Tuning a minibinder against a ribosomal RNA methyltransferase

The target is ribosomal RNA small subunit methyltransferase A from Tissierellia: MKGRIYNIKNTRKIMEMHDITMKKSLGQNFLIDGNILRKIVDSADLKENDVVLEVGPGIGSLSEEILLRGNKLTSIEIDDRFIDILHENFEGMDNFKLVHGDALDDEIWKSANENPTPNVFIGNLPYVITTPILEKIFKNENKFDKIVVMVQKEVAERMTAKPGSKTYGSLSVFVSFFSNAKILFDVSEGSFIPRPKVKSSVVLLETIEREGRPDKFMDFVHTAFGMRRKTLLNSLSMGLDMEKSEVQEKIEKAGIDTNVRAENLNLNEFLNLYSIFNEK

The starting design is a 92-residue minibinder: MTKKEEFKELYDIVKKEFKELKKEPDFESAFFVIVYKLMRDANSFNLTEKEIDIFEDGIMKQLPDFLKNGDFFADDADDFLDFLKEFLKYLK

In silico complex, binder last:
């Protein structure tokens, strides 16, 4: 094949050669904008020795951009139709590893994170698995130095929201706990085929290493957000099965107004509050 | 089996999983794993292009409303089940 995979003629030729129709399927949108693909990969500021993990390469347009920079790439693809396409498109490229399976499967994820061990994540994430994949990324045994994801715009806004905004929630705290995250740019629906129903955004996340039991901290955060339109006091009292007077005392010890809601607490306030709840 | 009958079985599985979901502290992550599996399995039902559009529209409508509140709650899962039930009635 001559030229780039993202070129619409090449995309169509690949589909024809593999007897795949352009028939719409749930959750399948192919990025066909070379400027956007380059901008996504440029955002990772890849160094010569960086090893990239990708989830959901599809026909490999983003994969090609990474591989042409000389970096090692491991891609996880679940869809049988794309496995042969990816093997053919990248035949002879020693820097490409393909793992056939579900990225949410622990054994598939482990396999993709070994030989080589990735330190950068780049991916166009399907909307519905954005949060579960971020959990895999942040809980990974080997930390990712940089994470560049394209997600639905509304998800990106929630990931980067600040206390007091209407989109601030447990995902916001989760992302801020594990990373410094920012929206880099939006991507129009017209950059994809078929056209998706919502806009996308590219988010850069730079990992913050955390010690101890980060899973327990996040369970506490989820409990704090657990009741719609309730105060922090009510949510924690009910979710932790604790007397309101005991919860109130701990909130006051943290220097926090007992009438506050979880959506008004920043990360440092959550961390301090959590440490007080874990005192003997 | 018709695609309606296949979707009915999938709906019953999802409904059961959502009952267990309400016990999880990370309710949102567990919910989205269920929705992801649902979408993946539904792709095998040979849905028409119009049926796919209706299904995706329903999912996308639920998520924007959910995200307006900053977090996902148990009543959002009930709203999603109601959407699935209405989609099931639409299928022939």
């Amino acid at each position: 094949m001559k030229g780039r995979i993202y070129n619409i003629k090449n995309t169509r030729k690949i589909m024809e050669m593999h007897d795949i129709t352009m028939k719409k399927s749930l959750g399948q949108n192919f990025l066909i904008d070379g400027n956007i693909l380059r901008k996504i990969v440029d955002s990772a500021d890849l160094k010569e020795n960086d090893v990239v993990l990708e989830v959901g390469p599809g026909i490999g347009s983003l994969s090609e951009e990474i591989l042409l920079r000389g970096n090692k790439l491991t891609s996880i693809e679940i869809d049988d139709r794309f496995i042969d396409i990816l093997h053919e498109n990248f035949e002879g490229m020693d820097n490409f590893k393909l793992v056939h399976g579900d990225a949410l499967d622990d054994e598939i994820w482990k396999s993709a994170n070994e030989n080589p061990t990735p330190n950068v994540f780049i991916g166009n994430l399907p909307y519905v698995i954005t949060t579960p994949i971020l959990e895999k990324i942040f809980k990974n045994e080997n930390k990712f130095d940089k994470i560049v994801v394209m997600v639905q715009k509304e998800v990106a806004e929630r990931m980067t929201a600040k206390p007091g905004s209407k989109t601030y929630g447990s995902l916001s705290v989760f992302v801020s706990f594990f990373s410094n995250a920012k929206i880099l740019f939006d991507v129009s629906e017209g950059s994809f085929i078929p056209r998706p129903k919502v806009k996308s955004s590219v988010v850069l996340l730079e990992t913050i290493e955390r010690e101890g039991r980060p899973d327990k901290f996040m369970d506490f955060v989820h409990t704090a957000f657990g009741m719609r339109r309730k105060t922090l006091l009510n949510s924690l009292s009910m979710g932790l099965d604790m007397e309101k007077s005991e919860v109130q005392e701990k909130i006051e010890k943290a220097g926090i107004d007992t009438n506050v809601r979880a959506e008004n607490l920043n990360l440092n306030e959550f961390l301090n509050l959590y440490s007080i709840f874990n005192e003997k | 089996m018709t695609k309606k009958e296949e979707f009915k079985e999938l709906y019953d599985i999802v409904k059961k999983e959502f009952k267990e979901l309400k016990k999880e502290p990370d309710f949102e992550s567990a919910f989205f794993v269920i929705v992801y599996k649902l979408m993946r399995d539904a792709n095998s039902f040979n849905l028409t292009e119009k049926e796919i559009d209706i299904f995706e529209d329903g999912i996308m409508k639920q998520l924007p409303d959910f995200l307006k509140n900053g977090d996902f709650f148990a009543d959002d899962a009930d709203d999603f089940l109601d959407f699935l039930k209405e989609f099931l009635k639409y299928l022939k």

The binder's second and third helices cover a hydrophobic stretch of the target that includes Leu26, Tyr127, Val128 and Pro132. The loop after them reaches target Arg158, Ser170 and Arg228. All structures and outcomes here are computed predictions, untested by experiment.

Problem: Good or bad for binding: Asp41 to Lys with Phe73 to Tyr?

Solution: Good, by prediction, and both are kept. Binder Tyr73 still rests on target Gly226, Met227 and Arg228, and adds a hydrogen bond to the target's Phe225 backbone. Binder position 41 has no stable target contact either way, so the new hydroxyl is the likelier contributor.

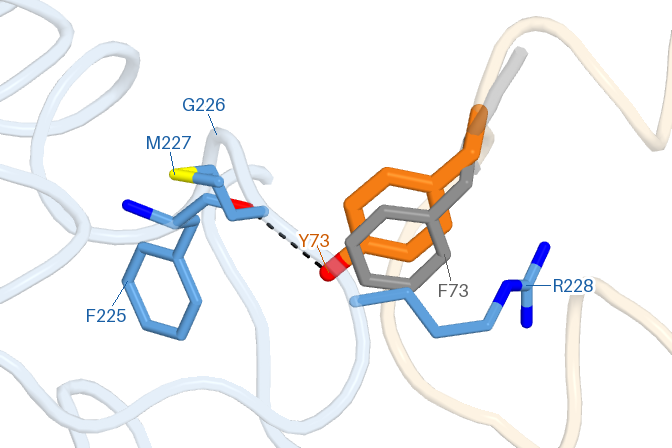
Phe73 to Tyr beside target Phe225 through Arg228, with the old side chain gray, the new one orange and target residues blue. Only one of the repeated predictions is pictured each time, with dashes for its possible hydrogen bonds; the text counts only contacts that most of the models share.

Problem: Which direction does binding move with Ala42 to Gln and Asp71 to Asn?

Solution: Downward, in the model. Binder Asn71 keeps the hydrogen bond to the backbone of target Ser170 but loses the one to its side chain. Binder Gln42 finds no lasting partner, and binder Asn43 and Ile52 stop packing against target Leu26. Either substitution could be responsible.

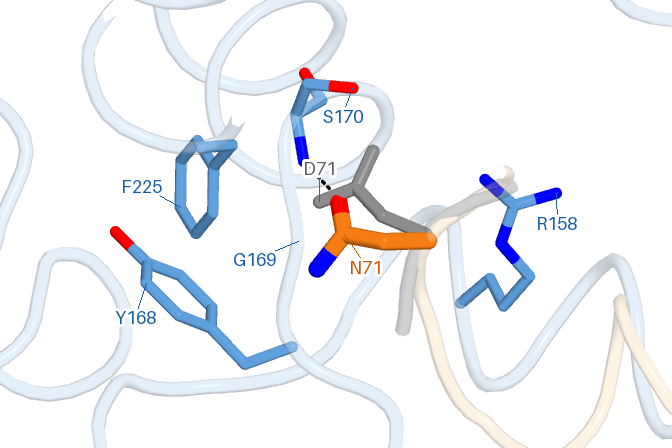
Asp71 to Asn near target Ser170 and Phe225.

Problem: What would you expect Tyr36 to Trp, Met60 to Glu and Asn69 to Leu to do to binding?

Solution: They are expected to weaken it. Binder Trp36 trades contact with target Val128 for a hydrogen bond to target Asp102, while binder position 69 stays peripheral. Binder Glu60 loses methionine's packing on target Tyr127, plausibly because a carboxylate suits an aromatic surface poorly.

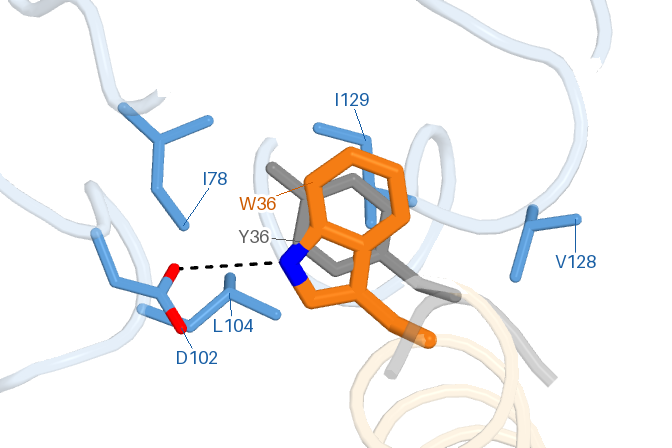
Tyr36 to Trp among target Asp102, Leu104, Val128 and Ile129.

Problem: If we introduce Phe32 to Leu and Ile52 to Ala, does binding go down?

Solution: Yes, predicted binding drops. Binder Leu32 still meets target Val128 and Pro132, but binder Ala52 loses target Lys24 and only grazes Leu26. Both smaller side chains probably bury less surface.

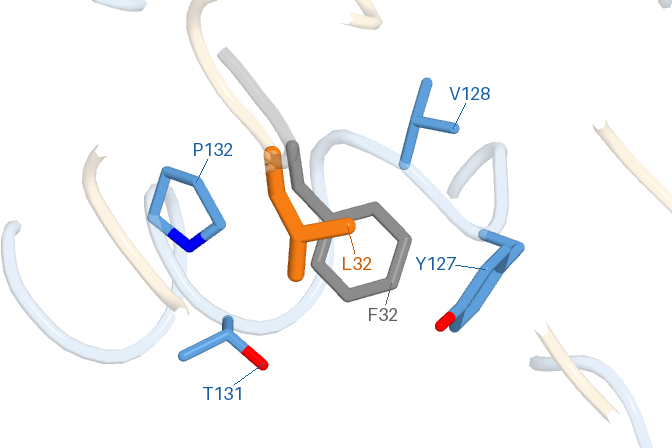
Phe32 to Leu beside target Val128 and Pro132.

Problem: Is binding lost with Pro25 to Lys and Tyr36 to His?

Solution: No, a gain is predicted, and both carry forward. Binder Lys25 settles against target Asp219, which proline only brushes, perhaps helped by their opposite charges. Binder His36 gives up target Val128 and hydrogen-bonds to target Asp102. Tryptophan makes the same trade in a losing variant, so that bond is no guarantee of improvement.

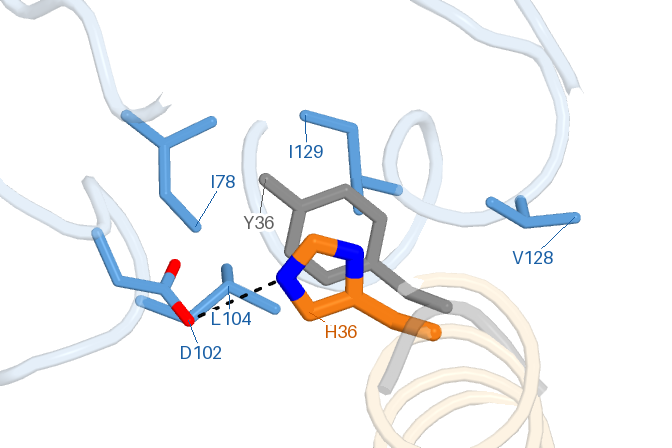
Tyr36 to His among target Asp102, Leu104, Val128 and Ile129.

Problem: If we swap in Phe55 to Tyr and Ile59 to Ala, does the binder hold on any differently?

Solution: Yes, its modelled hold loosens. Binder Tyr55 stays on target Leu26, but binder Ala59 hardly reaches target Tyr127, where isoleucine packs. That lost hydrophobic contact is a likely cost.

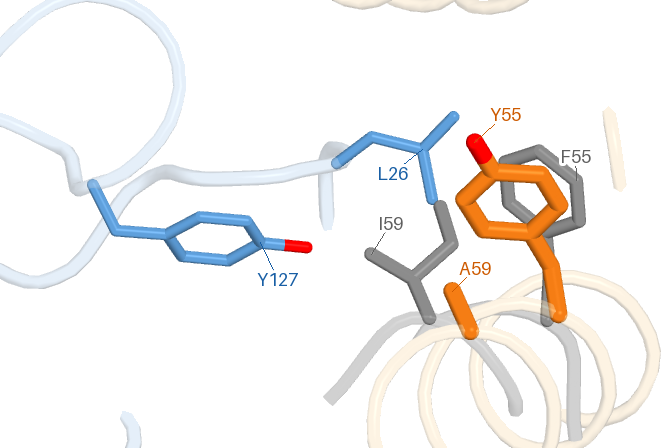
Phe55 to Tyr and Ile59 to Ala with target Leu26 and Tyr127.

Problem: Are Glu28 to Pro and Asp57 to Gly good or bad for binding?

Solution: Very bad, by prediction. The variant cannot be placed reliably on the target, so its contacts are unknown. The substitutions remove the acids that pair with target Arg158 and Lys197, respectively, and proline and glycine may also destabilize the binder helices they sit in.

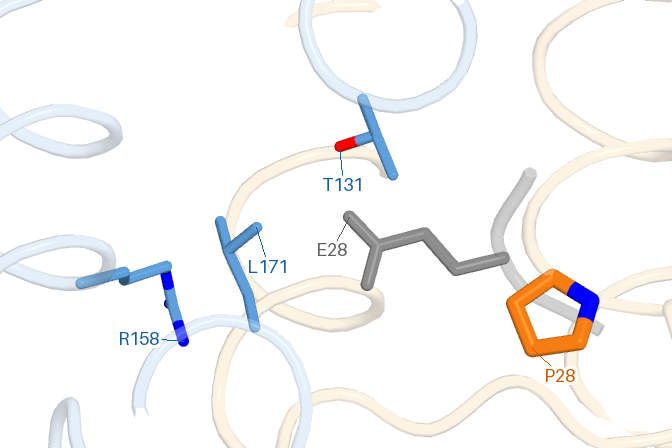
Glu28 to Pro with target Thr131, Arg158 and Leu171.

Problem: Which way does binding move with Arg40 to Ile and Asn43 to Arg?

Solution: Nowhere much; the prediction stays about flat, and neither is kept. Binder Ile40 touches target Ile78 as arginine does. Binder Arg43 loses asparagine's hydrogen bond and packing with target Leu26 and approaches the like-charged target Arg81. The contacts do not explain why this is tolerated.

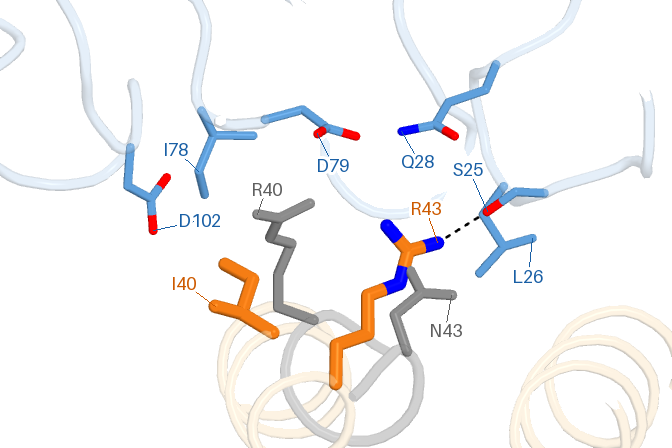
Asn43 to Arg and Arg40 to Ile near target Leu26 and Ile78.

Problem: What, if anything, should Ser29 to Val, Ile34 to Val and Glu86 to Asp do to binding?

Solution: They are predicted to strengthen it, and all three stay. Binder Val29 replaces serine's hydrogen bond to target Glu135 with packing across target Thr131, Pro132 and Glu135, and binder Asp26 gains a hydrogen bond to target His222. The other substituted positions make no consistent target contact, suggesting that this patch welcomes valine's compact nonpolar side chain.

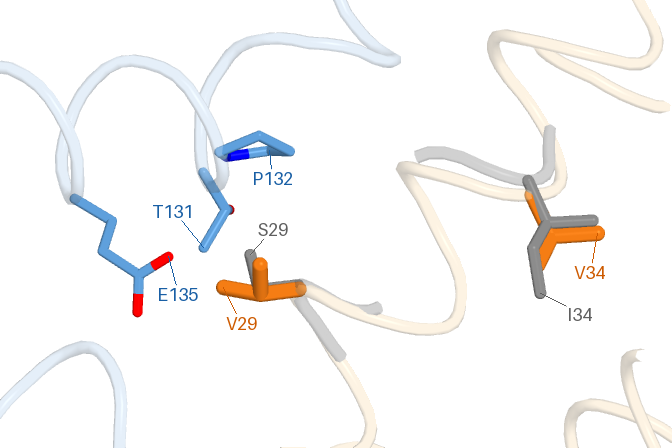
Ser29 to Val and Ile34 to Val with target Thr131, Pro132 and Glu135.

Problem: If we introduce Tyr73 to Asp and Asp76 to Leu, does binding go down?

Solution: Yes, computed binding falls. Neither new residue engages the target. The binder loses its ring against target Gly226 through Arg228, its hydrogen bond to the Phe225 backbone, and the salt bridge from position 76 to target Arg228.

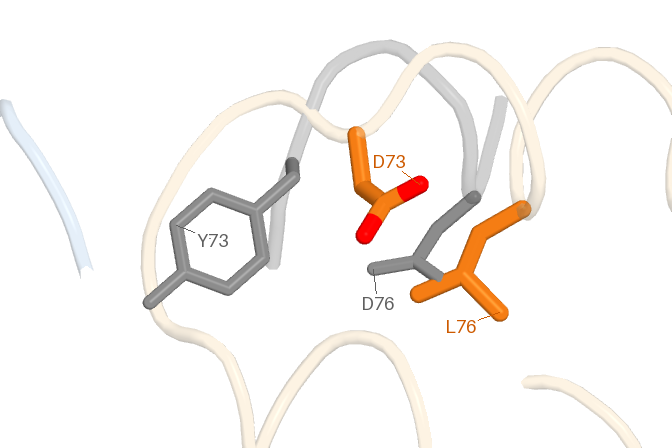
Tyr73 to Asp and Asp76 to Leu, with the old binder laid onto the new pose and no target residue near enough to draw.

Problem: Is binding lost with Pro64 to Leu and Leu67 to Phe?

Solution: No, it is roughly preserved in the model, and the best design so far stands. The larger residues pick up target Glu154, Val155 and Val198, while binder position 67 keeps target Arg158 but leaves Tyr127. Gains and losses may cancel.

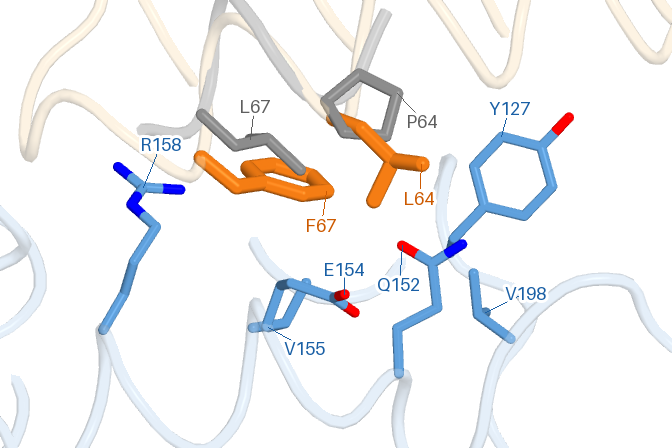
Leu67 to Phe and Pro64 to Leu near target Tyr127, Glu154, Arg158 and Val198.

Problem: With Val33 to Ile, Arg40 to Tyr and Gly70 to Asn, does the binder hold on differently?

Solution: Yes, it is predicted to lose hold. Binder positions 33 and 40 keep their target partners, Pro132 and Ile78. Binder Asn70 reaches target Tyr168 and Glu263 but gives up glycine's backbone hydrogen bond to target Arg158. Glycine may permit a loop shape that fits better.

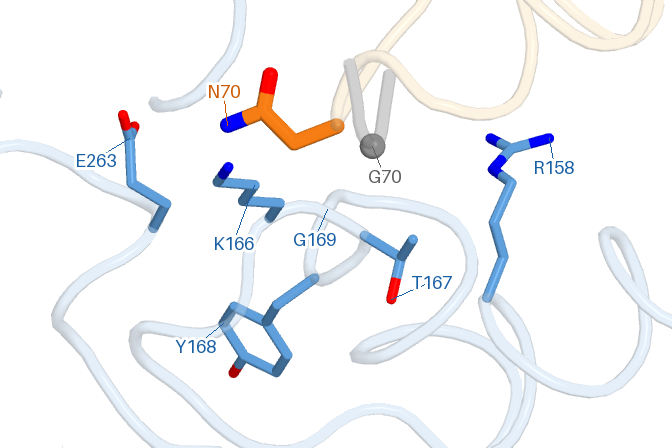
Gly70 to Asn near target Arg158, Tyr168 and Glu263.

Problem: Good or bad for binding: Ile59 to Ala with Leu67 to Ile?

Solution: Bad, as computed. Both binder positions lose target Tyr127, although Ile67 retains target Arg158. Both variants with alanine at 59 fare worse, which points to the value of covering that tyrosine, though neither isolates the substitution.

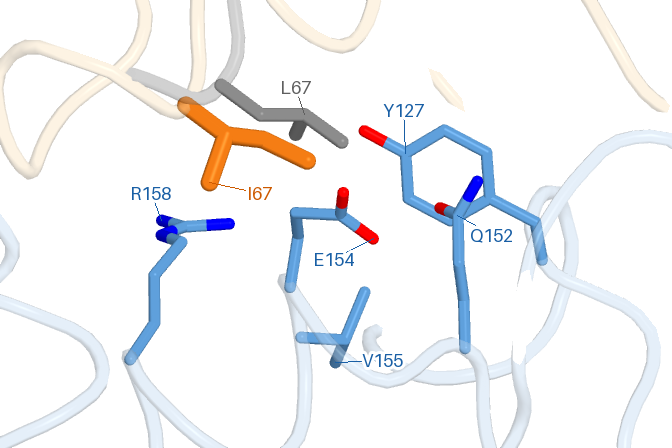
Leu67 to Ile near target Tyr127 and Arg158.

Problem: Which direction does binding move with Met39 to Glu, Glu49 to Asp and Asn69 to Asp?

Solution: Upward, by prediction, and all three join the best design so far. Binder Asp69 turns a glancing contact with target Arg228 into a salt bridge. Binder Asp49 exchanges packing on target Lys23 for a hydrogen bond to the Lys24 backbone, and binder Glu39 keeps target Leu26 while releasing Val128. Better pairing with the target's basic loops is a plausible explanation.

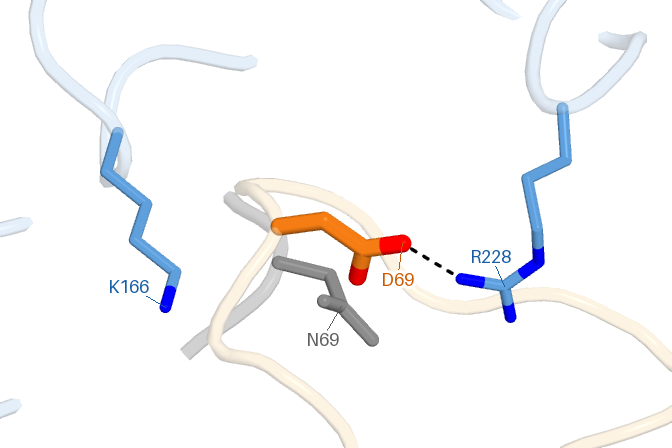
Asn69 to Asp with target Lys166 and Arg228.

Problem: What would you expect from His36 to Tyr, Glu39 to Met and Asp53 to Glu?

Solution: Much weaker predicted binding. Binder Tyr36 keeps histidine's contacts, and binder Met39 shifts from target Leu26 to Val128. Binder Glu53 loses aspartate's salt bridges to target Lys24 and Lys197 despite having the same charge. Side-chain length may matter there, though the other substitutions could share the blame.

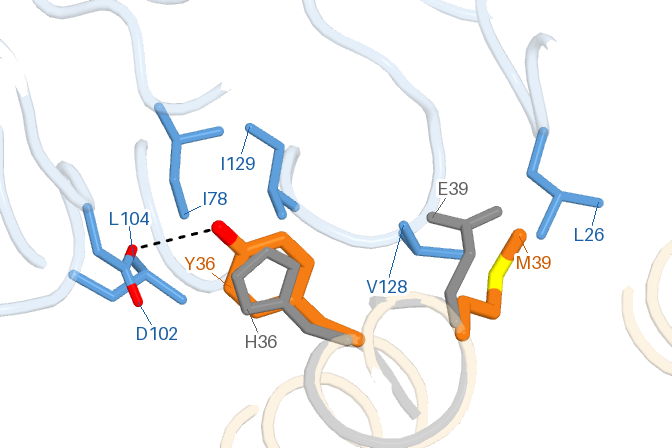
His36 to Tyr and Glu39 to Met near target Leu26, Asp102 and Val128.

Problem: If we introduce Ile52 to Arg and Asp69 to Leu, does binding go down?

Solution: Yes, it drops in the model. Binder Arg52 contacts target Ser25 in place of Lys24 and Leu26, and neighboring binder Asp53 loses its salt bridges. Binder Leu69 gains a backbone hydrogen bond to target Arg158 but cannot pair with Arg228. Both substitutions make the binder more positive near basic target residues, which probably hurts.

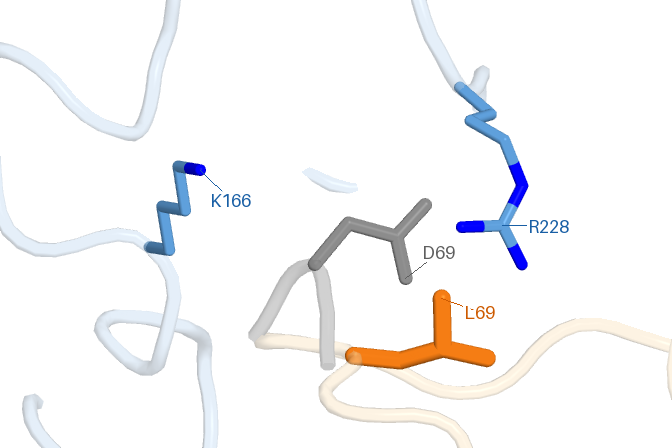
Asp69 to Leu with target Lys166 and Arg228.

The best design overall carries Pro25 to Lys, Ser29 to Val, Ile34 to Val, Tyr36 to His, Met39 to Glu, Asp41 to Lys, Glu49 to Asp, Asn69 to Asp, Phe73 to Tyr and Glu86 to Asp. It is predicted to bind far better than the start, through a confidently modelled interface.

Its sequence is: MTKKEEFKELYDIVKKEFKELKKEKDFEVAFFVVVHKLERKANSFNLTDKEIDIFEDGIMKQLPDFLKDGDFYADDADDFLDFLKDFLKYLK

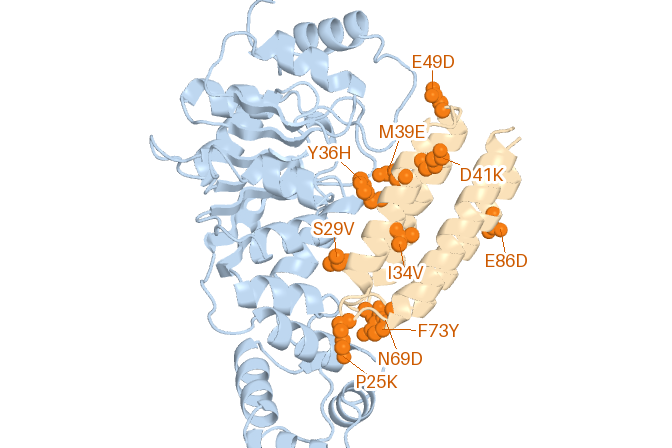
The final complex, with the target pale blue, the binder pale orange and side chains that differ from the start as orange spheres.

The predictions favor a hydrophobic center bordered by acids, though every variant combines substitutions, so individual preferences are inferences. In the center, they favor binder Val29 and Phe32 against target Pro132, binder Ile52 against target Leu26, and substantial nonpolar side chains at binder positions 59, 60 and 67 around target Tyr127. At the border, they favor binder Glu28 facing target Arg158, binder Asp53 and Asp57 facing the target's lysines, and binder Asp69, Asp75 and Asp76 around target Arg228. In the binder's loop, they favor flexible Gly70, hydrogen-bonding Asp71 and aromatic Tyr73. They argue against shrinking the central side chains, removing the paired acids, lengthening Asp53, and putting proline or glycine at helical positions 28 and 57.